Antibody Fv variants against a UPF0033 domain-containing protein

The target is a UPF0033 domain-containing protein, or one domain of it. The binding site consists mostly of strands and loops rich in charged residues.

Target sequence: MLKRKRVLSLANKVVDARGRSCPEPVMMTKVALETSSPPIEVLVDNEVAKENVTRFAKSKGFQVKVTEYDEEFKLEIV

Starting Fv: VH: EVQLVQSGAEVKKPGASVKVSCKASGYTFTDYRMSWVRQAPGQRLEWMGYIYPYSGTTKYNEKFTGRVTITRDTSASTAYMELSSLRSEDTAVYYCARIESPSSIFFDRSLAYWGQGTLVTVSS VL: DIQMTQSPSSLSASVGDRVTITCRASQDINNMLNWYQQKPGKAPKLLLYYASSLQSGVPSRFSGSGSGTDYTLTISSLQPEDFATYFCQQTYKKPYTFGGGTKVEIK

This is the structural model for those sequences.
Amino acid sequence: MLKRKRVLSLANKVVDARGRSCPEPVMMTKVALETSSPPIEVLVDNEVAKENVTRFAKSKGFQVKVTEYDEEFKLEIV
Amino acid sequence: EVQLVQSGAEVKKPGASVKVSCKASGYTFTDYRMSWVRQAPGQRLEWMGYIYPYSGTTKYNEKFTGRVTITRDTSASTAYMELSSLRSEDTAVYYCARIESPSSIFFDRSLAYWGQGTLVTVSS
Amino acid sequence: DIQMTQSPSSLSASVGDRVTITCRASQDINNMLNWYQQKPGKAPKLLLYYASSLQSGVPSRFSGSGSGTDYTLTISSLQPEDFATYFCQQTYKKPYTFGGGTKVEIK
């Protein structure tokens, strides 16, 4: 039986942290960076989480590209 | 297998409230956003709102703000939608629906799994 | 709110026909459009997401195209199980609005 992938992302891992409260988005990002190579995509749904995950990823030497749609944010960590 | 099983049909009078339940199984309930959508007879589908069950955070269609409350019980893997101050035009089938796994560069928000629907009839 | 206009509202077709249904948004929705199939008394079934991506388990005779404000669902060779009502939905901006539907009937 063919396993069908949703082929909408080029990231090695997608972390869906929408609906999560501090500090979970950062902790989930930390785990992802420990277990997968960039590019990693992190989804958050508020400015605070966007800022905290961005700051965390940059503090670890990564670059972050942010895309926003309707108050949700995709953070591409490379 | 993902399943969403809703509570049974309800008949209500104008001004009353209704609370519809949606019990989830076959996946980790707290990992996925749950949406509520209704369909009046012969009409288009209408998005009512959603809940992130982990935190309980909700967003609502402004059309229903003040009348709709979406909640959950994580220990029962169950979401709830309560609609108050019922009117005859609230007669509809009410669905719970879960988003697909996120894998989208454009914030995949598709509703891949649906409950069987709950008919709520509001009669004067 | 983003208005979603479907056309036609209904159509009659025979098994084997190519069927085309259109959906127009009142503003650019950046391909954030889903297609659902609904049969009487049943919940909607997701067919396509992001305008053209096929949901798992959906036959390849279903395809989607379009961009910006204009989107199309195509059924390349209509089968008996495809007689249903089809709805588009935008998910670009809350509230996530649906089209009025297109009923596909036996000719």

Numbering runs sequentially along each chain, without an antibody numbering scheme. Initially, CDR-H3 and the light chain surround target Y69, basic side chains pair with target D70 and E72, and CDR-H2 lies against target R18 to R20. All structures and binding outcomes here are computed predictions, not measurements. Each variant is built on the best design so far, called the reference, and its mutations are kept only if it becomes the new reference.

Variant 1 combines heavy-chain K59D and light-chain S56W. K59 in CDR-H2 grazes target E71, while S56 in CDR-L2 has no lasting contact. With both in place, predicted binding is worse. W56 reaches target L2, but D59 puts a negative charge beside target E71, and repulsion may outweigh the added packing.

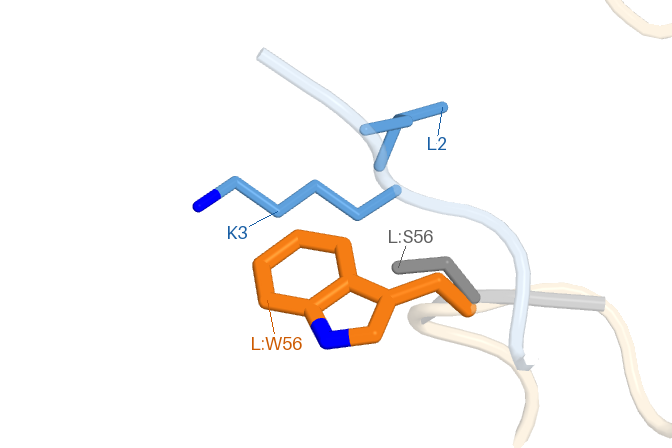
Light-chain S56W near target L2 and K3, with the old binder overlaid on the new pose, the old side chain gray, the new one orange and target residues blue. Each close-up shows one of several predicted models, with close polar atoms joined by dashes; the text goes by what most predictions agree on, which may be fewer bonds.

Variant 2 makes heavy-chain R109K and light-chain N31D. R109 in CDR-H3 forms a salt bridge with target E72 and a hydrogen bond to the target Y69 backbone; N31 in CDR-L1 has no steady partner. There is reason to expect stronger binding, and this becomes the reference. K109 keeps only the salt bridge, and D31 remains unengaged. The pose shifts, bringing heavy-chain T57 onto target G19 and heavy-chain F106 onto target E72. The smaller lysine may allow a better fit, though neither mutation is tested alone.

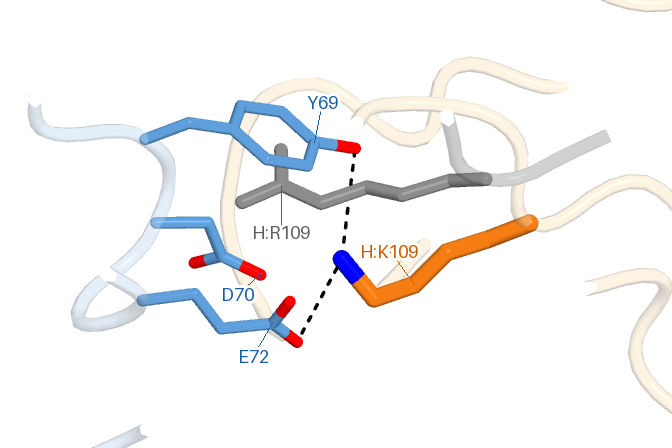
Heavy-chain R109K with target Y69, D70 and E72.

Variant 3 carries heavy-chain S101N and K109R with light-chain T91W. S101 in CDR-H3 hydrogen-bonds to target R18, K109 pairs with target E72, and the T91 backbone in CDR-L3 bonds to target Y69. It is predicted to underperform the reference. The last two contacts survive, but N101 only brushes target D16 and R18, and light-chain Y96 stops packing against target D70. Either loss could contribute.

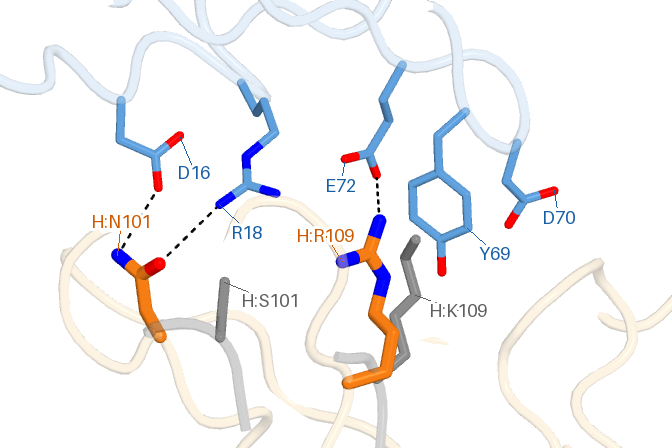
Heavy-chain K109R and S101N with target D16, R18, Y69 and E72.

Variant 4 has light-chain Y50N and K94L. Y50 in CDR-L2 rests against target R6, while K94 in CDR-L3 holds target D70 through hydrogen bonds and a salt bridge. Modelled engagement is greatly reduced. N50 hardly reaches R6, and L94 keeps only the bond from its own backbone. Lost aromatic packing and lost charge pairing are both likely costs.

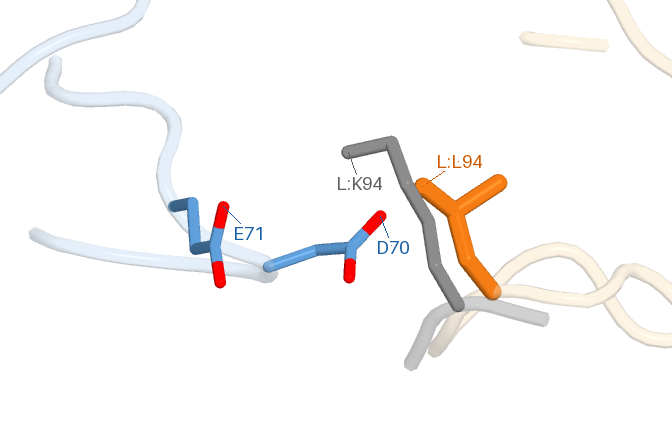
Light-chain K94L with target D70 and E71.

Variant 5 pairs heavy-chain K59T with light-chain T91V. K59 lightly touches target D45, and T91 bonds through its backbone to target Y69. Following these mutations, the target is expected to be bound less well. V91 keeps that bond, but T59 has no stable contact. Packing also disappears between heavy-chain T57 and target G19, and between light-chain Y96 and target D70, suggesting an indirect cost.

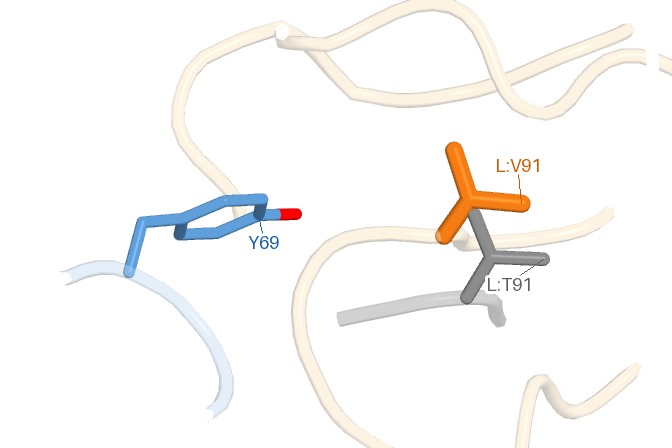
Light-chain T91V with target Y69.

Variant 6 introduces light-chain K94R and Y96W in CDR-L3. Both old residues hydrogen-bond to target D70, with K94 adding a salt bridge and Y96 packing. With these in place, predicted binding is better, and the variant becomes the reference. R94 pairs with both target D70 and E71, while W96 only skims D70. Heavy-chain S104 also gains a backbone bond to target S9. Arginine's broad charged group may suit this acidic loop, but its contribution cannot be separated from the tryptophan's.

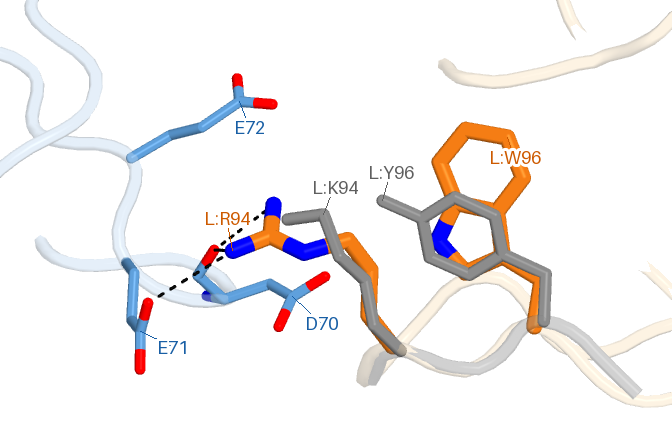
Light-chain K94R and Y96W with target D70, E71 and E72.

Variant 7 combines heavy-chain S103N and K109R with light-chain S53N. S103 in CDR-H3 lies against target D16, K109 contacts target Y69 and E72, and S53 in CDR-L2 grazes target R6. Binding is expected to be much weaker. N103 leaves D16, R109 loses the Y69 packing, and N53 brushes target K5. Other CDR-H3 contacts with target R6, S9 and R18 go too, suggesting that the loop sits less well.

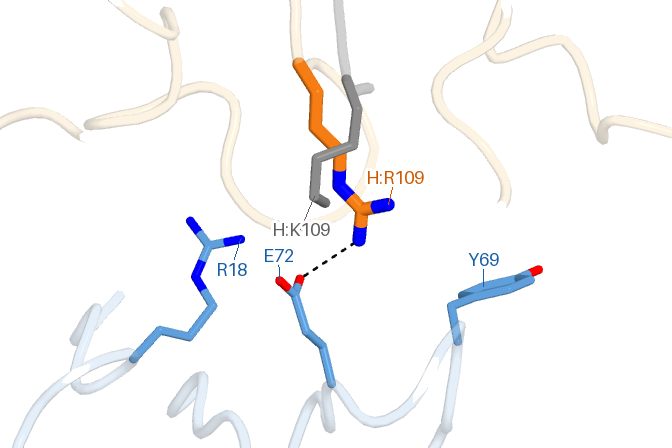
Heavy-chain K109R with target R18, Y69 and E72.

Variant 8 takes just heavy-chain S103N and K109R, again replacing residues that touch target D16, Y69 and E72. It falls far below the reference in predicted binding, so light-chain S53N is not needed for a large drop. R109 keeps the E72 salt bridge and bonds to the Y69 backbone, but N103 disengages and heavy-chain contacts with target R6, S9 and D45 are lost. The pair may disturb how the neighbouring residues sit.

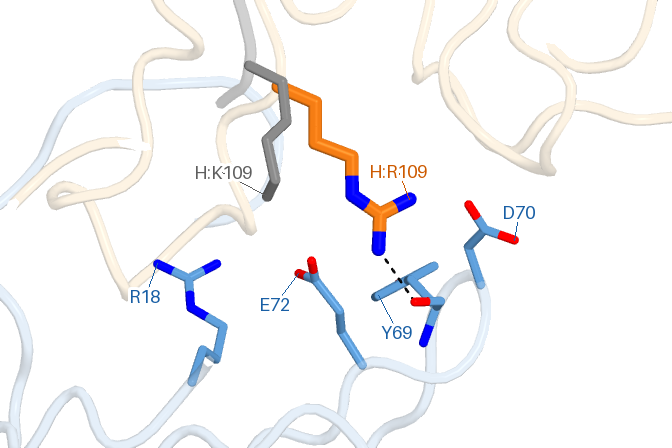
Heavy-chain K109R with target R18, Y69, D70 and E72.

Variant 9 makes heavy-chain S104D and F106I in CDR-H3. S104 shares a backbone bond with target S9, and F106 nestles among target L43, T67, Y69, E72, F73 and K74. Computed engagement is reduced. D104 gains a salt bridge to target R6, but I106 retains only L43 and K74, and heavy-chain S101 releases target R18. Isoleucine probably cannot cover the surface that the flat ring does.

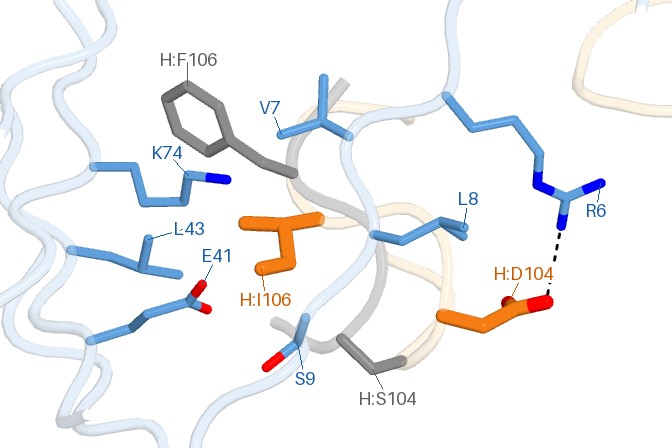
Heavy-chain F106I and S104D with target R6, S9, L43 and K74.

Variant 10 carries heavy-chain Y54E, F106I and K109R. Y54 in CDR-H2 leans on target R20, F106 covers the patch around target L43 and Y69, and K109 pairs with target E72. The target is predicted to be bound far less well. The pose moves, I106 touches only target V7 and K74, and R109 keeps the salt bridge. E54 scarcely meets R20 despite its opposite charge. Removing both rings plausibly costs too much packing.

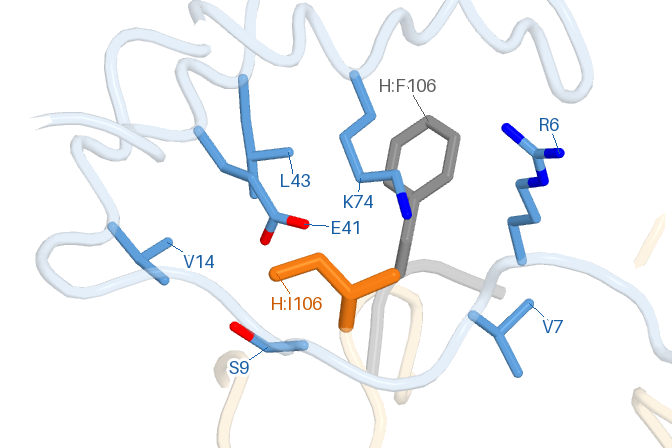
Heavy-chain F106I with target V7, L43 and K74.

Variant 11 has heavy-chain S101R and K109R. S101 bonds to target R18 through both backbone and side chain, and K109 contacts target Y69 and E72. With both arginines in place, modelled binding is far worse. R101 pairs with target D16 and R109 with E72, but the pose changes and heavy-chain I105 leaves target R6 and L8. The new salt bridge apparently cannot repay the displaced contacts.

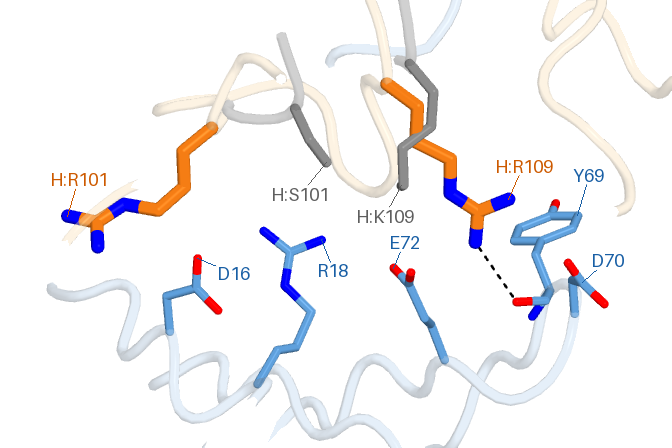
Heavy-chain K109R and S101R with target D16, R18, Y69 and E72.

Variant 12 introduces heavy-chain Y52D and I105L. Y52 in CDR-H2 covers target R18, G19 and D45 and hydrogen-bonds to the last; I105 in CDR-H3 rests on target R6 and L8. There is reason to expect much weaker binding. L105 keeps both partners, whereas D52 gives up the ring's contacts and sets an acid next to target D45, making it the likelier cause.

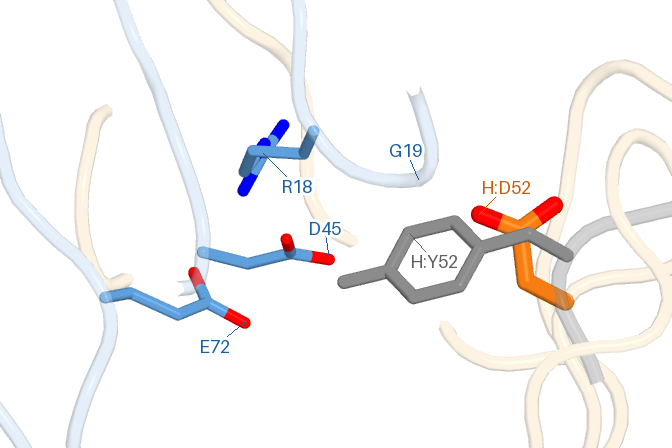
Heavy-chain Y52D with target R18, G19 and D45.

Variant 13 combines heavy-chain S101Y with light-chain D31V and R94H. S101 bonds to target R18, D31 now pairs with target K3, and R94 pairs with target D70 and E71. It is predicted to underperform the reference by a wide margin. No reliable pose emerges, so new contacts cannot explain the result, although weakened charge pairing is a possibility.

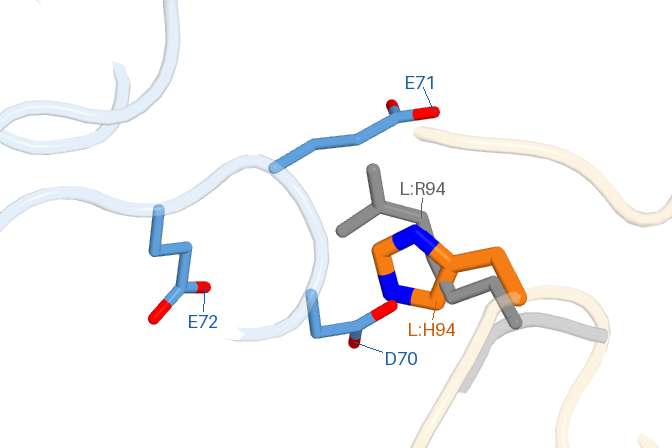
Light-chain R94H with target D70, E71 and E72.

Variant 14 makes heavy-chain S101Q and light-chain D31Q, replacing the partners of target R18 and K3 respectively. Predicted engagement is lower than for the reference. Q101 lies against R18 without hydrogen-bonding, Q31 loses the salt bridge, and heavy-chain D108 parts from target R6. Losing these pairings with the target's basic N-terminal stretch may explain the decline.

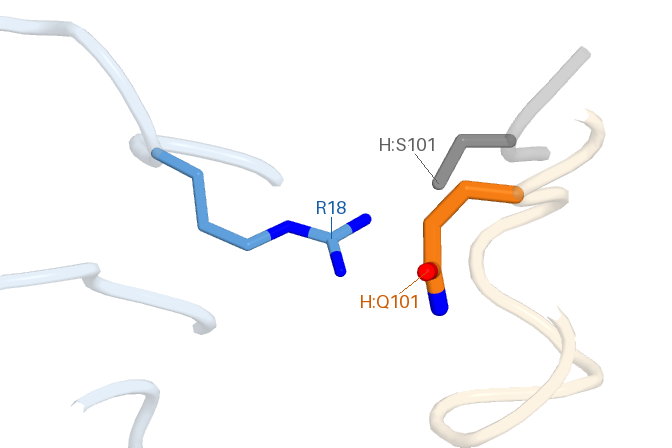
Heavy-chain S101Q with target R18.

Variant 15 carries heavy-chain S103N and S104D with light-chain R94K. S103 touches target D16, S104 bonds to the target S9 backbone, and R94 pairs with target D70 and E71. The target is expected to be bound better, and this becomes the reference. N103 and D104 only graze the target around R6, and K94 holds D70 alone. Heavy-chain I105 leaves target R6, packs against target L43 and makes a backbone bond to target R18 as heavy-chain S101 lets go. This rearrangement may explain the gain. Both heavy-chain mutations also appear in losing variants, so their value seems to depend on context.

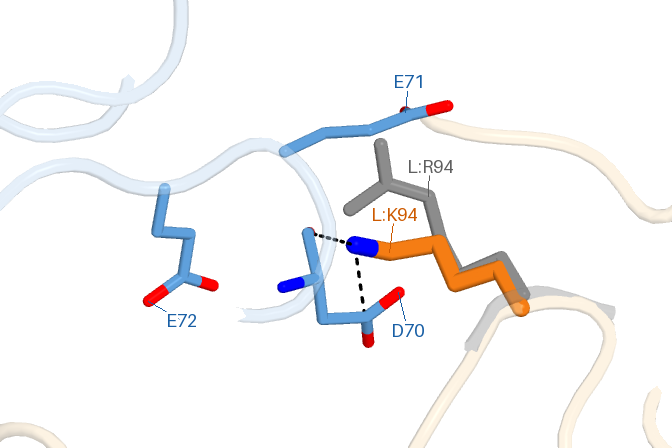
Light-chain R94K with target D70, E71 and E72.

Variant 15 is the best overall, with a confidently modelled interface and far better predicted binding than the start. It carries heavy-chain S103N, S104D and R109K and light-chain N31D and Y96W.

Final Fv: VH: EVQLVQSGAEVKKPGASVKVSCKASGYTFTDYRMSWVRQAPGQRLEWMGYIYPYSGTTKYNEKFTGRVTITRDTSASTAYMELSSLRSEDTAVYYCARIESPNDIFFDKSLAYWGQGTLVTVSS VL: DIQMTQSPSSLSASVGDRVTITCRASQDINDMLNWYQQKPGKAPKLLLYYASSLQSGVPSRFSGSGSGTDYTLTISSLQPEDFATYFCQQTYKKPWTFGGGTKVEIK

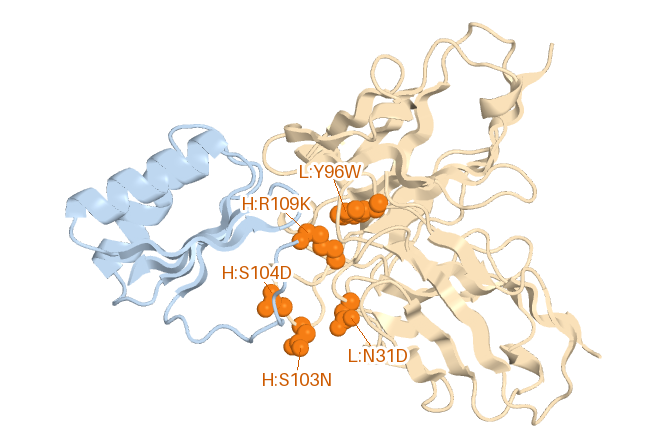
The final complex, with the target pale blue, the binder pale orange and side chains that differ from the start as orange spheres.

The predictions favor aromatic packing flanked by matched charges. The main rings are heavy-chain F106 on the patch around target L43 and Y69, heavy-chain Y52 and Y54 along target R18 to R20, and light-chain Y50 on target R6. Heavy-chain I105 adds aliphatic packing. Target D70 suits lysine or arginine at light-chain 94, with W96 alongside, while target E72 pairs with heavy-chain R33 and K109. The target's basic N-terminal stretch appears to suit acids at heavy-chain 108 and light-chain 31.

The predictions disfavor removing those rings, neutralizing light-chain 94, or placing acids at heavy-chain 52 or 59 near the target's own. Every variant that enlarges heavy-chain S101 or restores arginine at heavy-chain 109 also fares worse. These mutations are always tested alongside others, so the preferences are inferred, but serine at the first position and lysine at the second are the favored choices.